# Mutational analysis of a nanobody against a single-strand binding protein

The binder covers a surface of β-strands and adjoining loops on its target, a single-strand binding protein family protein from Pseudomonadota. The binder is a 115-residue nanobody (VHH) that meets this surface mainly through its CDR3 loop and nearby framework residues. All structures and all changes in binding described here come from computation rather than measurement.

Target sequence: MLTATITGGLTSFLSTTPEGHRYCTIYSDEARRSVRALVLNDTHAELISKLPKHARLTVTGQLRSKGAIGPSGQTLAYLSIVVQTMKIHGEHQ

Starting binder sequence: QLQLVESGGGLVQAGGSMRLSCAASRNIIDYWMGWHRQAPGKQRELVAKIDSGSTDYADSVKGRFTISRDNTKNTVYLQMNSLKVEDTAVYYCAAGTEKNFPDYWGQGTQVTVSS

Predicted structure:
């Protein structure tokens, strides 16, 4: 089981996957790539739903990778993290 | 990362037309792009999407709205004709590389249709 700590900026709204799981997207400064955060905890989801775009947060949890096919038929790999803990670096207000 | 900035929103009378623009910070050829909207008290909904091979529209806007893109300008457009009061919403540009997974969103632009 791989775990990771990801710090970055929120680039998306909280959304739902086709399987019904809530997610948002964080751009990781260290990895220089996007990581999809799966948000199972209702309290975390509520907090994320109130965040502005570009809000900075740190999440920890189980790291996964997923293959996908892009709009032009290209093969892609995405990182996702199943959120266990979350810290918001609130600089607004 | 991809940054998106919407423009072109404002106030328009019912029956009027408006064009929204979404400027991307990098080449969009390998992205699907879309427009979503959120009316007061409602959930955000997909309005239109475009990729390299197709366009798709919500039933409520078919025949009135047209999505297009200019890859040389890294810009996506939403032409809105025959506007109705129920089209009043904040309109968001969205993008991603995996279908049905919008990873990047703009800040939104307000469209207000008055009767």
């Amino acid at each position: 089981m791989l775990t990771a700590t990801i710090t970055g900026g929120l680039t998306s709204f909280l959304s739902t996957t086709p399987e019904g799981h809530r997610y948002c997207t964080i751009y990781s400064d260290e990895a220089r790539r996007s990581v999809r955060a799966l948000v199972l905890n209702d309290t975390h989801a509520e907090l994320i739903s109130k965040l502005p775009k570009h809000a900075r947060l740190t999440v920890t949890g189980q790291l996964r990778s997923k293959g996908a096919i892009g709009p032009s038929g290209q093969t892609l790999a995405y990182l996702s993290i199943v959120v266990q803990t979350m810290k918001i670096h609130g600089e607004h207000q | 990362q991809l940054q998106l900035v919407e423009s072109g929103g404002g106030l328009v009378q019912a029956g009027g037309s408006m064009r929204l623009s979404c400027a991307a910070s990098r080449n969009i050829i390998d992205y699907w792009m879309g427009w979503h909207r959120q009316a007061p008290g409602k959930q955000r909904e997909l309005v239109a999407k475009i990729d390299s091979g197709s366009t798709d529209y919500a039933d409520s806007v078919k025949g009135r709205f047209t999505i297009s893109r200019d890859n040389t300008k890294n810009t996506v457009y939403l032409q809105m004709n025959s506007l109705k009061v129920e089209d009043t919403a904040v309109y968001y540009c969205a993008a991603g590389t995996e279908k049905n997974f919008p990873d990047y969103w703009g800040q939104g632009t307000q469209v207000t249709v008055s009767s």

Residues are numbered sequentially along each chain, without an antibody numbering scheme. Every mutation is in the binder, and each mutant is compared with the parent sequence, meaning the best design up to that point.

## 1. S52D

Here S52D is examined, at a CDR2 serine that only grazes target P71 and S72. Predicted binding is diminished by the mutation, and it is not kept. The mutant cannot be placed reliably on the target, so its contacts are unknown. A charged group may be costly to shield from water beside this uncharged stretch of loop.

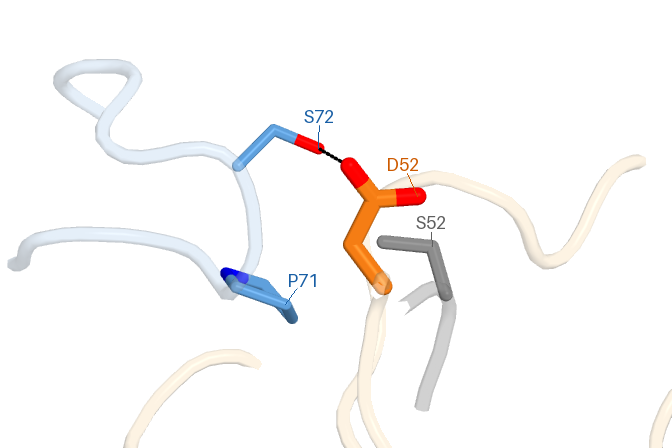
S52D beside target P71 and S72, with the old side chain in gray, the new one in orange and target residues in blue. Here and below, any dashes link polar atoms that lie close in one sampled model; only those that persist from model to model count as bonds in the text.

## 2. F101P

F101P replaces a CDR3 phenylalanine that rests against target T17, P18, Y23 and R36. The binder carrying it is predicted to underperform the parent sequence, which is retained. No dependable binding geometry emerges. Proline probably cannot reach across the same patch, and its ring also restricts the backbone of the loop.

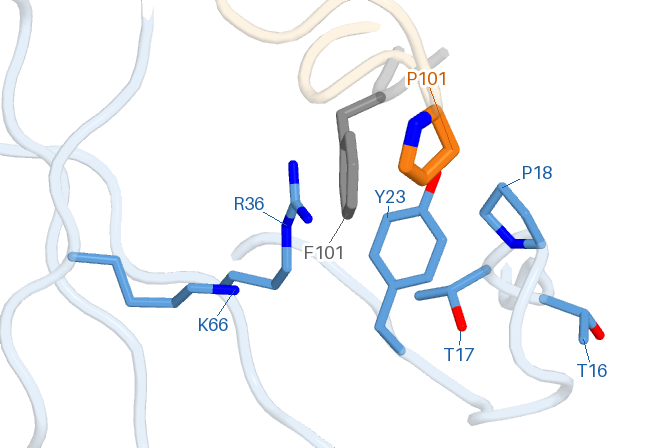
F101P with target T17, P18, Y23 and R36.

## 3. D103Y

D103Y alters a CDR3 aspartate that forms a salt bridge with target R36 and both touches and hydrogen-bonds to target T25. It also has a backbone hydrogen bond to target T11. With this mutation, the binder is expected to bind less strongly, and the parent sequence stands. The mutant's position on the target is uncertain, but a large neutral ring is plausibly a poor substitute for a compact carboxylate paired with arginine.

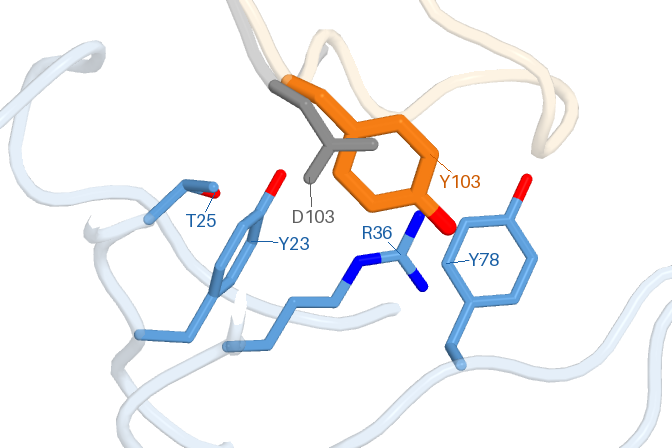
D103Y overlaid on the parent complex, with target Y23, T25, R36 and Y78.

## 4. T97R

T97R replaces a CDR3 threonine that hydrogen-bonds to target Y78. In the computational screen, it is predicted to strengthen binding, and it enters the parent sequence.

R97 gives up the hydrogen bond and lies against target L76, while binder W105 gains a backbone hydrogen bond to target K53. The arginine forms no salt bridge with the target. The benefit may instead come from its long aliphatic stem reaching the leucine, or from a small adjustment of the interface.

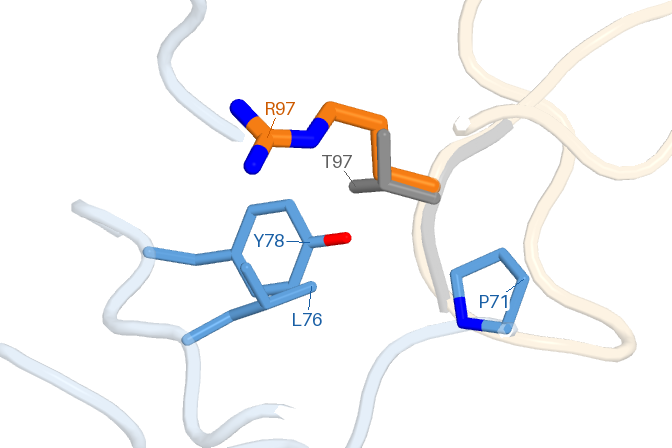
T97R with target P71, L76 and Y78.

## 5. D103E

D103E adds a methylene group to the aspartate that engages target T11, T25 and R36. The mutant is predicted to bind far less avidly than the parent sequence and is set aside.

E103 keeps only the backbone hydrogen bond to T11. The T25 contacts and the R36 salt bridge disappear, as does the backbone hydrogen bond from binder P102 to target Y23. Because the charge is unchanged, the result suggests that the carboxylate must sit at a precise distance from the backbone.

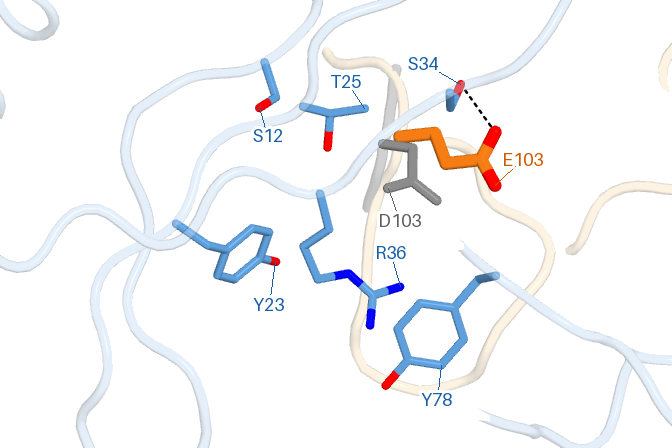
D103E with target Y23, T25, S34 and R36.

## 6. D51S

D51S changes a CDR2 aspartate that has no consistent contact with the target. Its predicted effect is to strengthen the interaction, and it is carried forward with T97R.

S51 only brushes target P71, which is too little to explain the gain. Removing a negative charge near this loop may help, which would agree with the predicted cost of adding one in S52D.

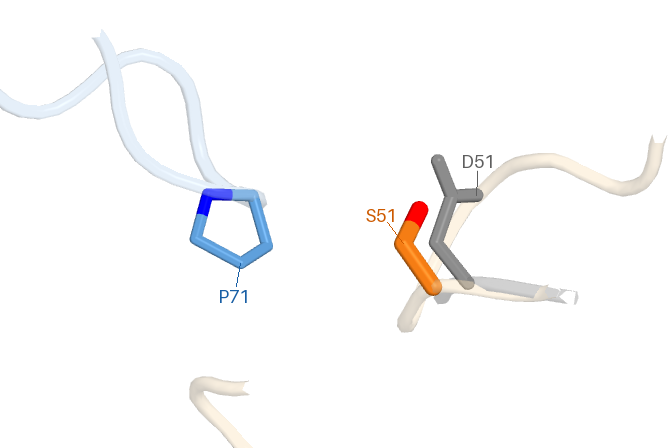
D51S beside target P71.

## 7. P102E

Here P102E is examined, at a CDR3 proline that makes a backbone hydrogen bond to target Y23. Computed binding is essentially unaffected, and the parent sequence keeps its proline. E102 makes the same bond. A contact made through the main chain can survive a change of side chain, which probably explains why two such different residues perform alike.

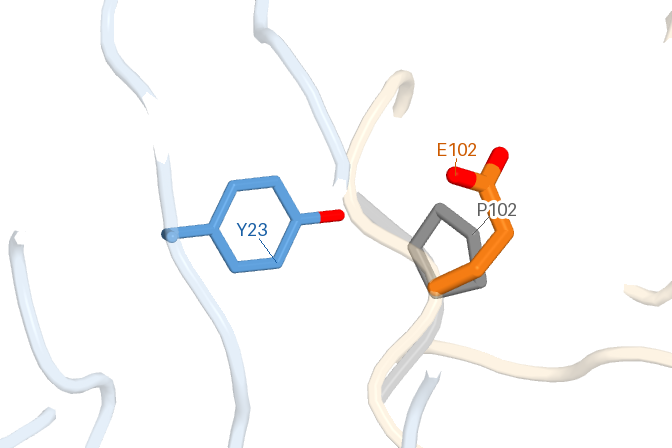
P102E beside target Y23.

## 8. D103I

D103I puts isoleucine in place of the aspartate that bonds to target T11, T25 and R36. The binder carrying it is predicted to fall far short of the parent sequence, so D103 stays. The modelling yields no trustworthy arrangement of the complex. A branched hydrocarbon can neither accept a hydrogen bond from T25 nor pair with R36, which is a likely cause.

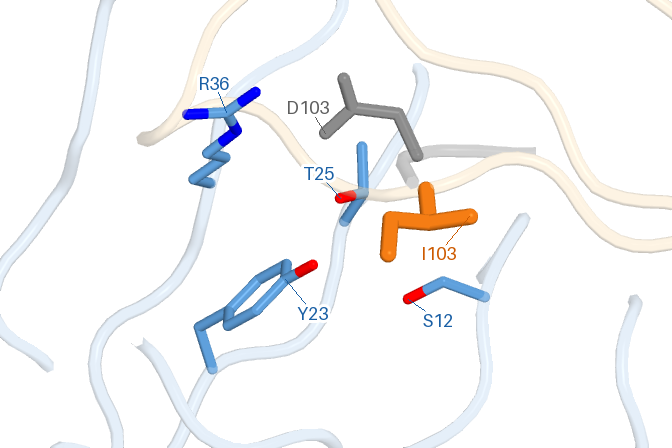
D103I overlaid on the parent complex, with target S12, Y23, T25 and R36.

## 9. E98Y

E98Y replaces a CDR3 glutamate that forms a salt bridge with target R36 and sits against target A68. If the binder is mutated this way, it is expected to bind much less strongly, and the mutation is dropped.

Y98 contacts target A68, L76 and Y78 but has no salt bridge. The broader packing apparently does not repay the loss of charge pairing, suggesting that R36 favors an acidic partner here as well as at binder position 103.

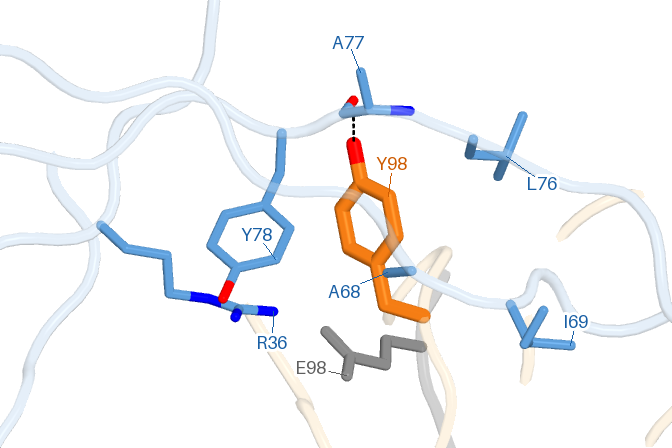
E98Y with target R36, A68, L76 and Y78.

## 10. D103Y

D103Y is now made in the parent sequence containing T97R and D51S, where the aspartate still engages target T11, T25 and R36. The screen predicts a large loss of binding, and the mutation is not adopted. As in mutant 3, the binder has no reliable placement. The intervening mutations do not appear to make the aspartate's polar contacts dispensable.

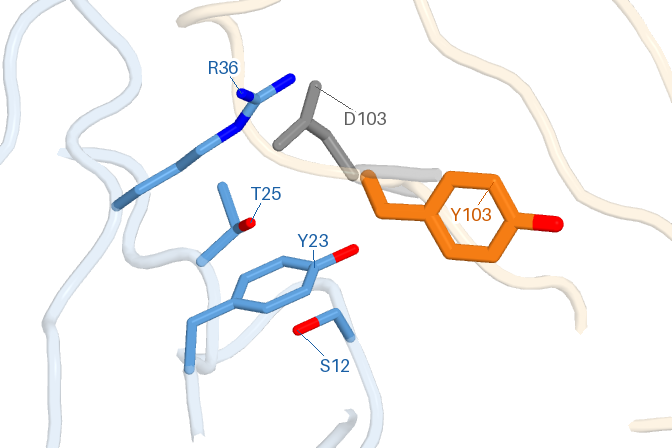
D103Y overlaid on the parent complex, with target S12, Y23, T25 and R36.

## 11. E98F

E98F substitutes phenylalanine for the glutamate that pairs with target R36 and touches target A68. This mutant is expected to bind far less avidly than the parent sequence, which is unchanged.

Like tyrosine, F98 lies against target A68, L76 and Y78 and forfeits the salt bridge. The two rings fare similarly with or without a hydroxyl, pointing to the missing carboxylate, or possibly their shared bulk, as the cause.

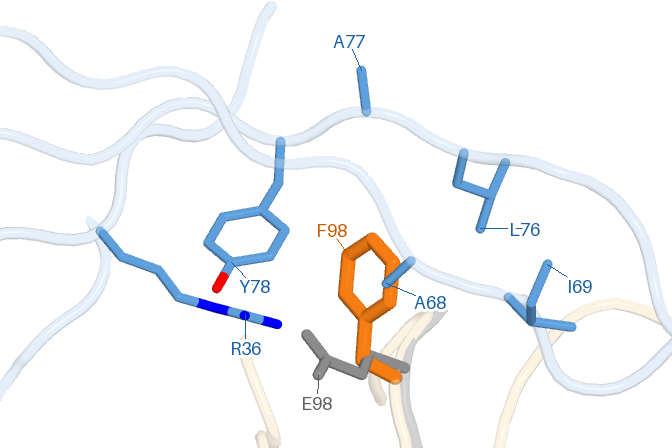
E98F with target R36, A68, L76 and Y78.

## 12. Y104V

Y104V shortens a CDR3 tyrosine that leans on target T11 and hydrogen-bonds to target S34. The main finding is a weaker predicted interaction, so the tyrosine is kept. V104 makes only marginal contact with T11 and loses the bond to S34. Either change could contribute, and this mutant alone does not separate them.

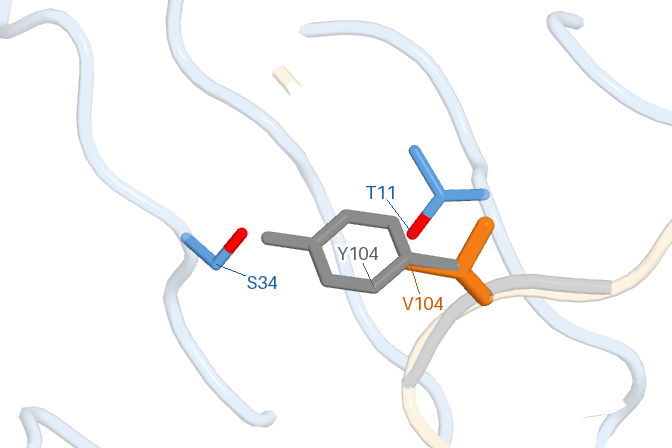
Y104V with target T11 and S34.

## 13. F101M

Here F101M is examined, at the phenylalanine that covers target T17, P18, Y23 and R36. Predicted binding is enhanced, and the mutation joins T97R and D51S in the parent sequence.

M101 contacts the same residues and adds a backbone hydrogen bond to R36. Flexible methionine may fill the patch while letting the main chain settle into a bonding position. Proline, tried in mutant 2, is also nonpolar but offers neither that reach nor that freedom.

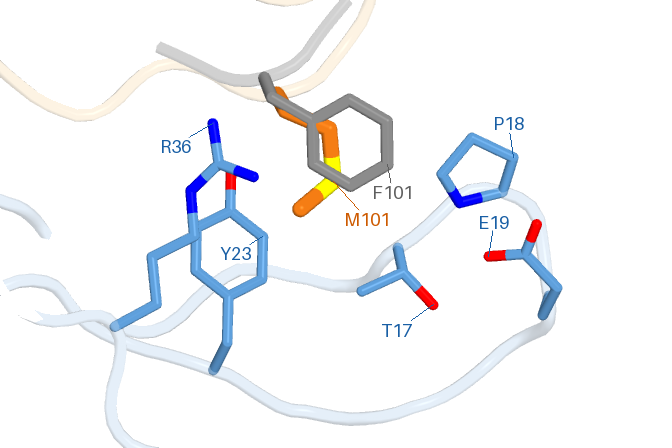
F101M with target T17, P18, Y23 and R36.

## 14. Y104L

Y104L places leucine at the tyrosine that contacts target T11 and S34. The binder carrying it underperforms the parent sequence in modelled binding and is not taken further.

L104 preserves the packing against T11 that valine largely loses, yet it still lacks the hydrogen bond to S34. Together, the two mutants suggest that aliphatic contact is insufficient and that the hydroxyl, held out by the aromatic ring, contributes.

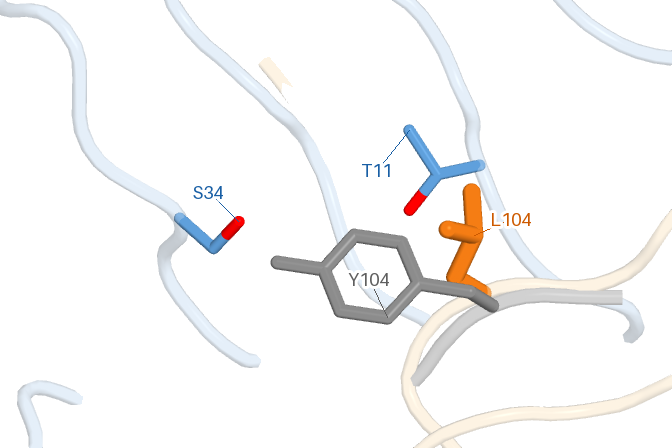
Y104L with target T11 and S34.

## 15. Y31I

Y31I alters a CDR1 tyrosine in glancing contact with target P71. With isoleucine here, the binder is expected to bind less strongly, and Y31 is retained. I31 touches P71 just as lightly, so the contacts do not account for the result. An effect on the shape of CDR1 is possible.

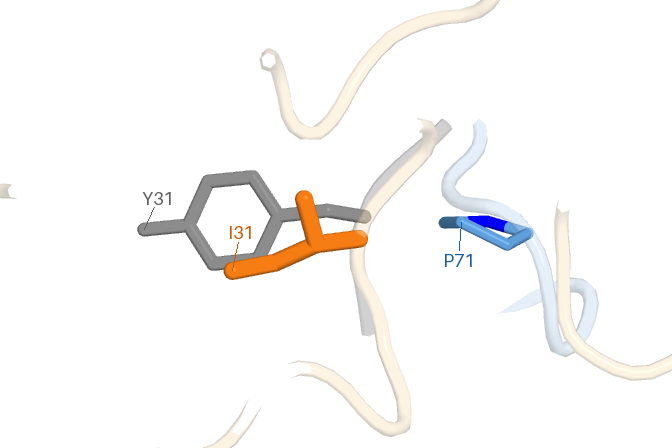
Y31I beside target P71.

## 16. D103W

D103W introduces tryptophan at the aspartate that bonds to target T11, T25 and R36. In the screen, it is predicted to weaken binding greatly, and the parent sequence is kept.

W103 retains the backbone hydrogen bond to T11 and spreads across target T25, S34, V35, R36 and Y78. However, the T25 hydrogen bond and R36 salt bridge are gone, and binder M101 loses its backbone hydrogen bond to R36. As at binder position 98, wider contact seems unable to replace well-placed polar interactions.

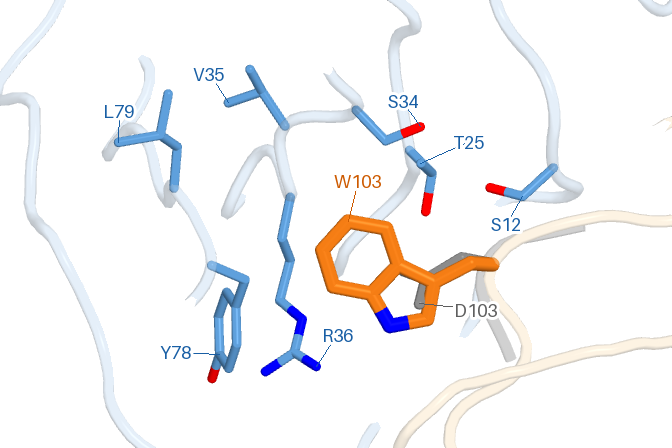
D103W with target T25, S34, V35, R36 and Y78.

## The resulting design

The best design is mutant 13, which carries D51S, T97R and F101M. It is predicted to bind far better than the starting binder, and its interface is modelled with confidence.

Final binder sequence: QLQLVESGGGLVQAGGSMRLSCAASRNIIDYWMGWHRQAPGKQRELVAKISSGSTDYADSVKGRFTISRDNTKNTVYLQMNSLKVEDTAVYYCAAGREKNMPDYWGQGTQVTVSS

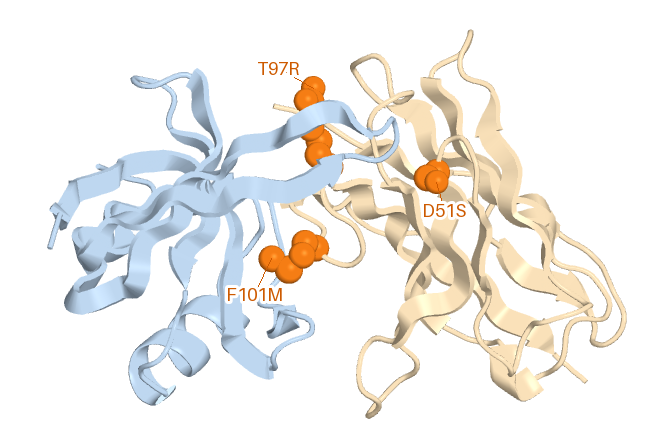
The whole final complex, with the target in pale blue, the binder in pale orange and the side chains changed by D51S, T97R and F101M as orange spheres.

## What the target wants from a binder

The predictions favor a CDR3 that presents two acidic side chains to target R36. Binder position 103 calls for aspartate, which also hydrogen-bonds to target T25 and is preferred even over glutamate. Position 98 favors glutamate over either aromatic residue tried.

Around these charges, the predictions favor a flexible nonpolar methionine at binder position 101, against target T17, P18, Y23 and R36. They also favor a long arginine at 97, against target L76, and a tyrosine at 104 that reaches target T11 and S34. Position 102 acts through its backbone and accepts proline or glutamate. Near target P71, serine is preferred to aspartate at binder positions 51 and 52, and tyrosine to isoleucine at 31.

Other contacts are present in the final model but untested by mutation. Binder R44, Y92 and W105 gather around target F13, and W105 forms a main-chain hydrogen bond with target T11. Binder W32 rests on target P71, and binder Q1 on target Y27.

The predictions argue against proline at binder position 101, aliphatic replacements at 104 and negative charge at 51 or 52. Most strongly, they argue against giving up a salt bridge to target R36 in exchange for more hydrophobic contact.